# Tuning a nanobody against Legionella AcpXL

The target is the acyl carrier protein AcpXL from Legionella: MKSNSSNTEIYEKLIGVISKSLHIDQMQVKPNTNLNYDLGVSSMQLTELVCDIEDEFHCTLSDESLASIQTVQDLANSIISGQKNTH

The starting binder is a nanobody: QVQLVESGGGLVQAGGSLRLSCAASGYTFDRYIIGWFRQAPGKEREGVAAMRGDGGIKLYADSVKGRFTISRDKGKNTVYLQMDSLKPEDTATYYCAAQERGSRDPGDIHWGQGTQVTVSS

The site is mostly helical. Along the target's Ser43–Asp55 stretch, greasy residues such as Met44 and Leu46 sit beside the acids Glu48, Asp52, Glu54 and Asp55, with Ser21, His23 and Leu66 nearby. Every structure and outcome here is a model's prediction, untested by experiment.

Each trial mutates the incumbent, the best design so far, and is compared with it. Mutated residues belong to the nanobody, numbered sequentially, and their partners belong to the target.

## 1. I33F+A50P+G102Y

Ile33 in CDR1 touches Met44 and Thr47, Ala50 in CDR2 touches Ser43 and Met44, and the backbone of Gly102 in CDR3 hydrogen-bonds to Glu48. What are these mutations likely to do to binding?

Result: Likely diminish it greatly. No reliable complex emerges. Two rings may crowd the interface, and proline may distort the backbone.

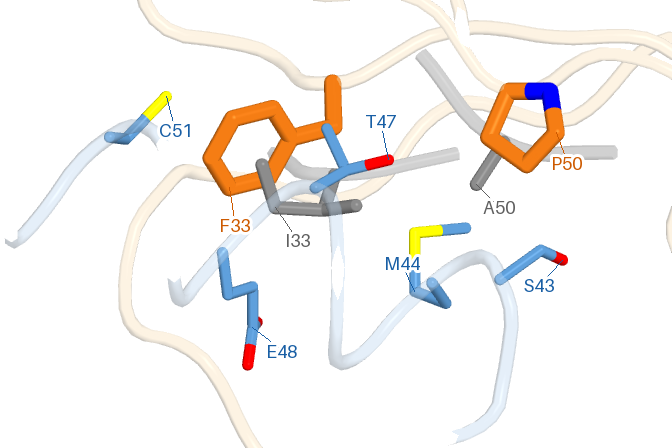
I33F and A50P near target Ser43, Met44 and Thr47, with old side chains gray, new ones orange and target residues blue. In every panel, a dashed line is a polar contact in that particular model; only those that persist from model to model count as bonds in the text.

## 2. E100R+R101V+I109F

In CDR3, Glu100 has no steady partner, Arg101 touches Cys51 and forms salt bridges with Glu48 and Asp55, and Ile109 grazes Met44. Does this variant improve predicted binding?

Result: No, a large regression. The model cannot place it confidently. Valine cannot pair with acids, making R101V a plausible culprit.

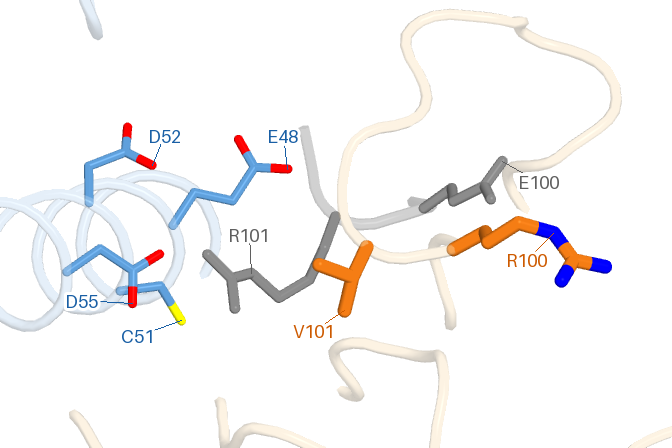
R101V and E100R with target Glu48, Cys51, Asp52 and Asp55.

## 3. R52Q+I57L+R104Q

In CDR2, Arg52 pairs with Glu54 and touches Cys51, while Ile57 covers Thr47, Val50, Cys51 and Glu54. Arg104 in CDR3 pairs with Glu48 and Asp52 and contacts Ser21 and His23. Is this a predicted gain or loss?

Result: Seemingly a loss. Gln52 keeps only Cys51, Leu57 only Thr47 and Val50, and Gln104 only His23, now hydrogen-bonded. Shedding salt bridges and packing together probably costs too much.

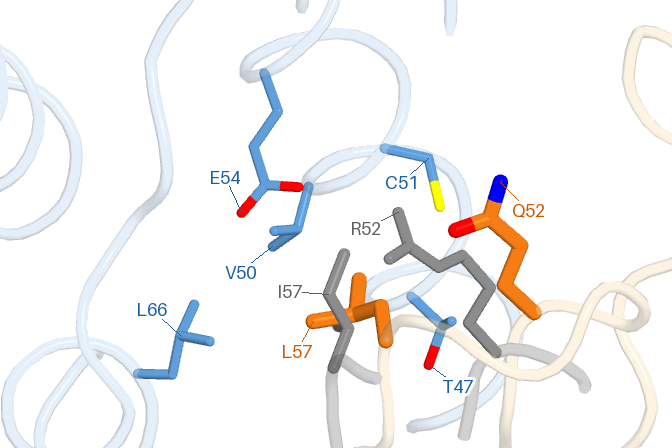
I57L and R52Q with target Thr47, Val50, Cys51 and Glu54.

## 4. I33V+R104Y+G107R

Ile33 rests on Met44 and Thr47, Arg104 bridges to two acids, and Gly107 in CDR3 has no steady partner. How is binding likely to respond?

Result: It likely weakens. Val33 adds Glu48, Arg107 stays free, and Tyr104 packs against Ser21 and Leu22 while hydrogen-bonding to Asp52 and the helix backbone. However, the binder's Arg101 loses its Glu48 salt bridge, perhaps displaced by the ring.

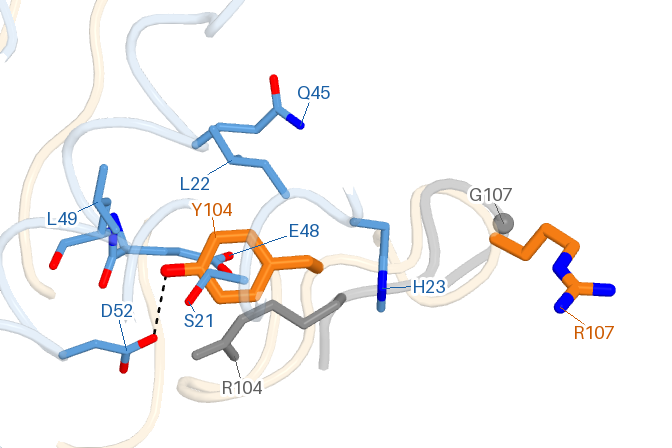
R104Y and G107R with target Ser21, Leu22, Glu48 and Asp52.

## 5. I33Q+L59R

Ile33 lies against Met44 and Thr47, and Leu59 in CDR2 against Leu46, Thr47 and Leu66. Does the model see an improvement?

Result: No, a severe regression. It finds no convincing arrangement. Polar and charged side chains presumably suit these greasy surfaces poorly.

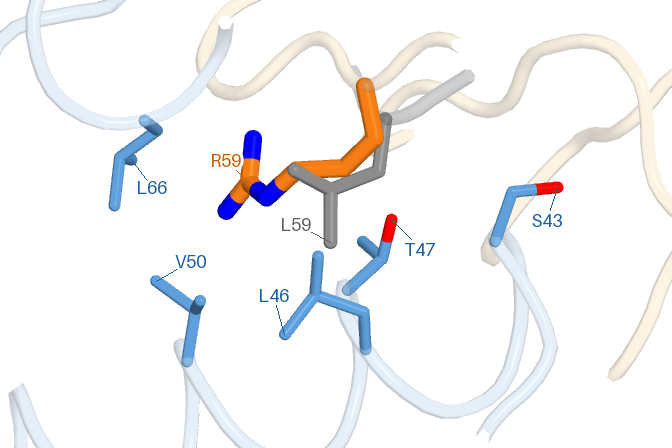
L59R with target Leu46, Thr47 and Leu66.

## 6. I33V+E100L+I109H

Ile33 contacts Met44 and Thr47, Glu100 has no regular partner, and Ile109 brushes Met44. Would you expect a gain or a loss?

Result: A predicted loss. Val33 adds Glu48, His109 settles on Met44, and Leu100 stays free. The binder's Arg101 and Gly102 lose their polar bonds to Glu48, suggesting an unhelpful shift in CDR3.

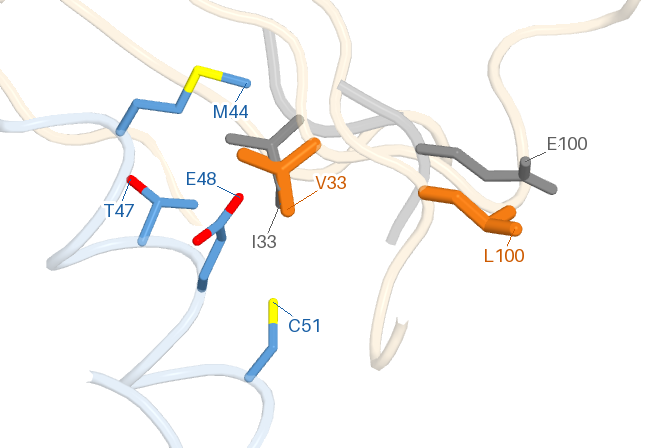
I33V and E100L with target Met44, Thr47 and Glu48.

## 7. G35W+L59M+R104Y

Gly35 in CDR1 skims Met44, Leu59 meets Leu46, Thr47 and Leu66, and Arg104 pairs with Glu48 and Asp52. What is the likely effect on binding?

Result: Likely a steep drop. No trustworthy binding mode appears. Tryptophan may not fit where glycine sat, though three mutations share the blame.

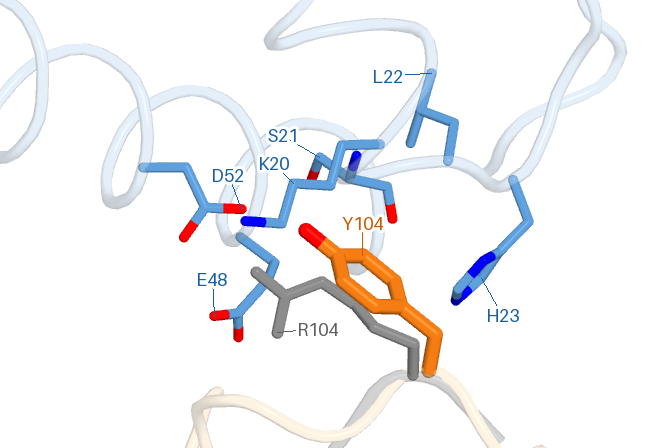
R104Y laid onto the earlier design's pose, with target Ser21, His23, Glu48 and Asp52.

## 8. I34W+R104N

Ile34 in CDR1 grazes Met44. Arg104 holds its two salt bridges, touches His23 and hydrogen-bonds to the Ser21 backbone. Is this variant predicted to bind better?

Result: Yes, an improvement, and it becomes the incumbent. Asn104 keeps the Ser21 bond and His23 contact without either salt bridge, and Trp34 still only grazes Met44. A compact amide may suit this polar edge, but the contacts do not explain the gain or assign credit.

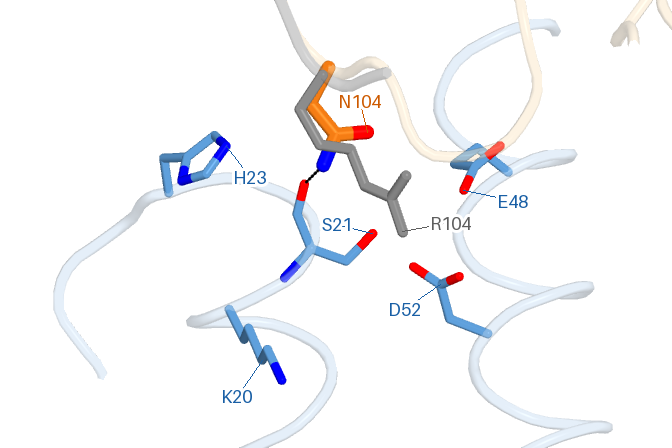
R104N with target Ser21, His23, Glu48 and Asp52.

## 9. I33V+W34I+N104Y

Ile33 sits on Met44 and Thr47, Trp34 brushes Met44, and Asn104 contacts Ser21 and His23. Gain or loss, in the model's view?

Result: Seemingly a loss. Val33 adds Glu48 and Ile34 stays marginal. Tyr104 spreads over Ser21, Leu22, Glu48, Leu49 and Asp52, but the binder's Arg101 again loses its Glu48 salt bridge. More local contact need not mean a better interface.

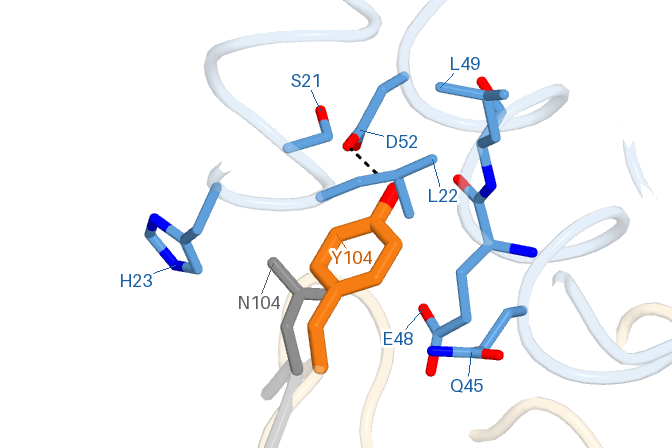
N104Y with target Ser21, Leu22, Glu48, Leu49 and Asp52.

## 10. W34I+I57V

Trp34 lightly touches Met44, and Ile57 covers Thr47, Val50 and Cys51. What is this pair likely to do to binding?

Result: Likely diminish it. Both replacements keep the same partners, although the binder's Ala49 loses a backbone hydrogen bond to Ser43. Valine may fill the space less well, or tryptophan may have been supporting the nanobody's shape.

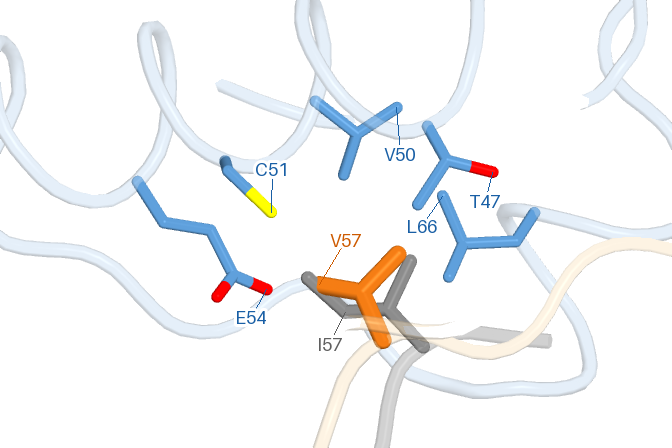
I57V with target Thr47, Val50 and Cys51.

## 11. I33V+S103N

Ile33 contacts Met44 and Thr47, while Ser103 in CDR3 has no steady partner. Does computed binding improve?

Result: No; it is about the same, so the incumbent stays. Val33 adds Glu48 and Asn103 grazes it. The binder's Asn104 gains hydrogen bonds to Ser21 and Gln45, while its Arg101 loses Glu48, and these shifts may cancel.

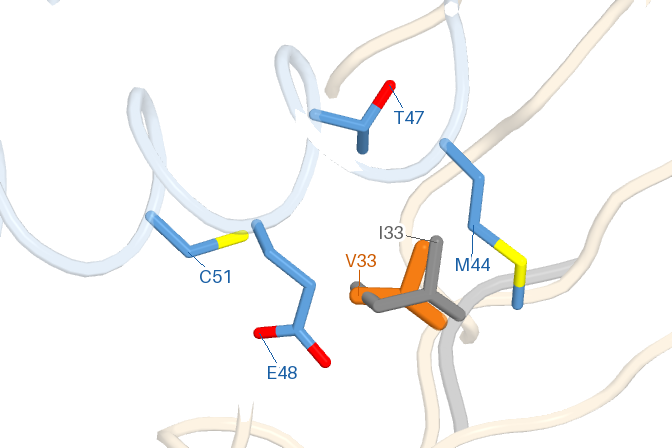
I33V with target Met44, Thr47 and Glu48.

## 12. E100K+S103N+G107R

Glu100, Ser103 and Gly107 all sit in CDR3 without steady target contacts. Is the predicted change a gain or a loss?

Result: Seemingly a gain, and all three carry forward. Lys100 just brushes Glu48, and the others remain free. The binder's Gln99 gains Met44, and its Asn104 gains hydrogen bonds to Ser21 and the Gln45 backbone. Added positive charge probably complements the acidic site, though no mutation is isolated.

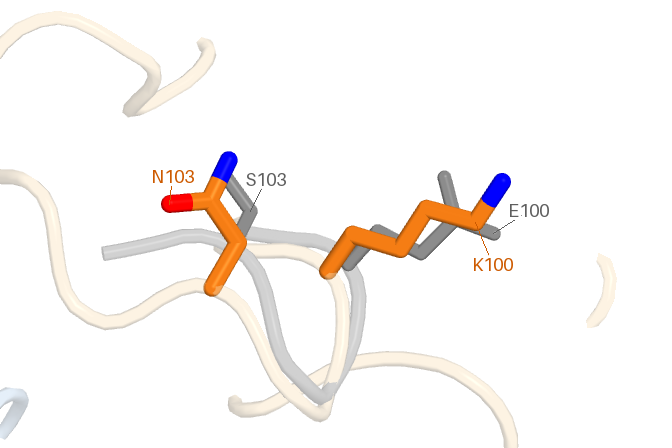
E100K and S103N, with no target residue close enough to draw.

## 13. I33V+W34I+N104Y

Ile33 now touches Met44, Thr47 and Glu48, Trp34 skims Met44, and Asn104 hydrogen-bonds to Ser21 and Gln45. What are these mutations likely to do in this background?

Result: Likely diminish binding sharply. Val33 keeps its partners, Ile34 loses touch, and Tyr104 gives up Gln45 for its spread around Leu22, Leu49 and Asp52. Since I33V was tolerated alongside S103N, suspicion falls on positions 34 and 104.

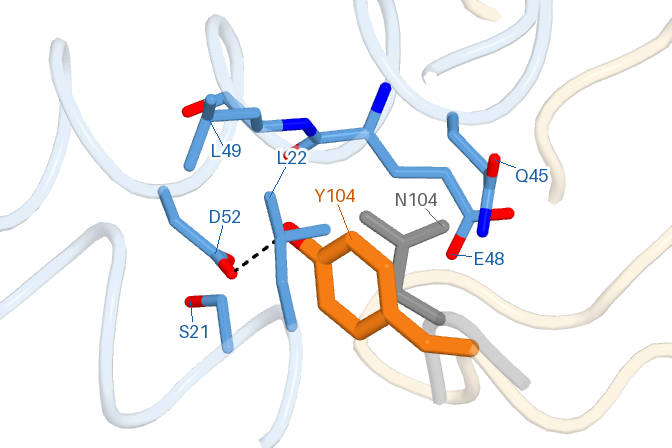
N104Y with target Ser21, Leu22, Gln45, Leu49 and Asp52.

## 14. L59V+N104F

Leu59 contacts Leu46, Thr47 and Leu66, and Asn104 bonds to Ser21 and Gln45. Is an improvement predicted?

Result: No, a large regression. Val59 trades Leu66 for Ser43, and Phe104 merely rests on Ser21 and Glu48. Valine is probably too short, and phenylalanine cannot replace the amide's hydrogen bonds.

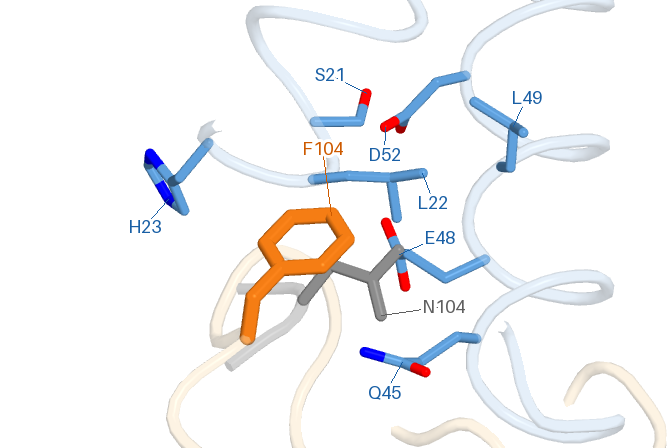
N104F with target Ser21, Gln45 and Glu48.

## 15. A50H+G102H

Ala50 lies against Ser43 and Met44, and Gly102's backbone bonds to Glu48. Does the model call this a gain or a loss?

Result: Seemingly a loss. His50 hydrogen-bonds to Ser43, and His102 adds bonds to Glu48 and Asp52. Yet position 50 loses Met44, and the binder's Phe37, Ala49 and Ala97 lose contacts along Ser42–Met44. The extra bulk may lever this patch apart.

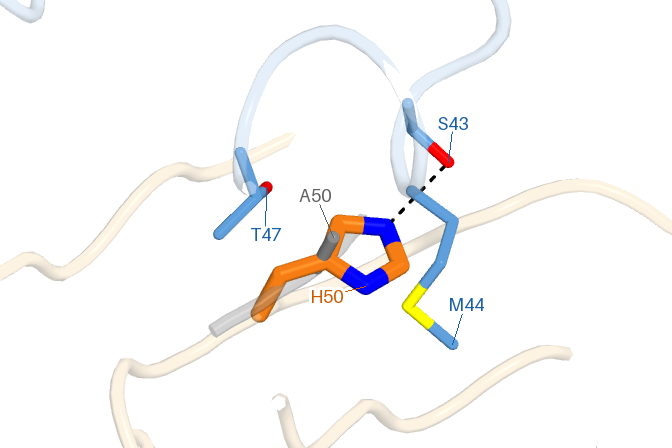
A50H with target Ser43, Met44 and Thr47.

## 16. G35F+A50L

Gly35 brushes Met44, and Ala50 touches Ser43 and Met44. What are these mutations likely to do to binding?

Result: Likely diminish it greatly. No credible complex is found. These small residues probably leave room for Met44 that larger ones take away.

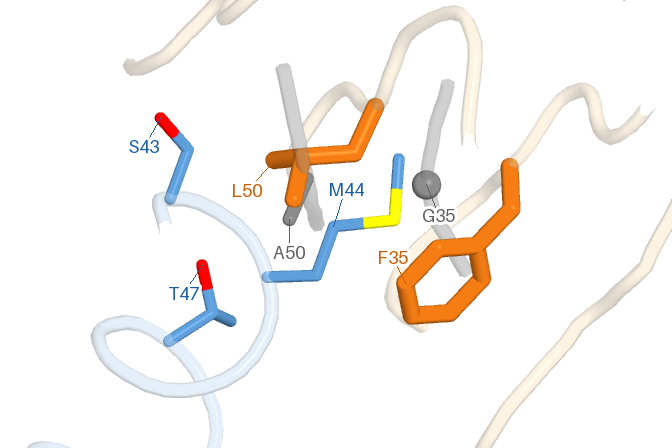
A50L and G35F with target Ser43, Met44 and Thr47.

## What this target wants

The best design comes from trial 12 and carries I34W+E100K+S103N+R104N+G107R: QVQLVESGGGLVQAGGSLRLSCAASGYTFDRYIWGWFRQAPGKEREGVAAMRGDGGIKLYADSVKGRFTISRDKGKNTVYLQMDSLKPEDTATYYCAAQKRGNNDPRDIHWGQGTQVTVSS

It is predicted to bind far better than the start, with moderate confidence in the modelled interface.

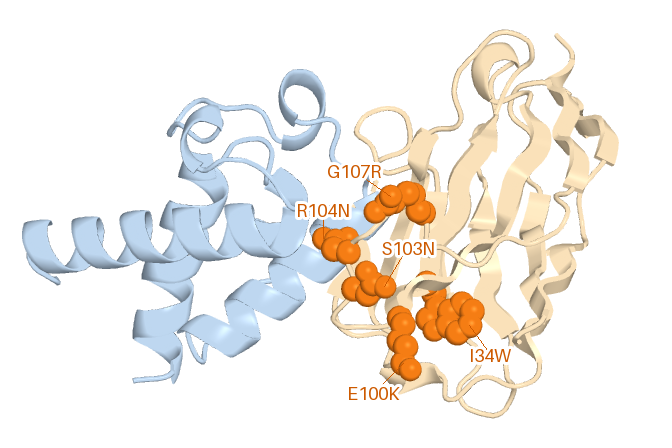
The final complex, with the target pale blue, the binder pale orange and the changed side chains as orange spheres.

Mutations always came in groups, so preferences at single positions are inferences. The predictions favor a hydrophobic cradle for the target's Met44, including the binder's Ile33 and Phe37, with Gly35 and Ala50 kept small. They also favor keeping Ile57 and Leu59 against the target's Leu46, Val50 and Leu66.

The acidic patch appears to want positive charge: the binder's Arg52 pairs with Glu54, its Arg101 pairs with Glu48, Asp52 and Asp55, and Lys100 and Arg107 may help indirectly. The binder's Gly102 adds a backbone bond to Glu48. At position 104, the predictions favor a compact asparagine bonding to the target's Ser21 and Gln45, accompanied by Trp34, whose role is unexplained.

They argue against bulk at binder positions 35 and 50, polar residues at 33 and 59, aromatic rings at 104, and removing Arg52 or Arg101.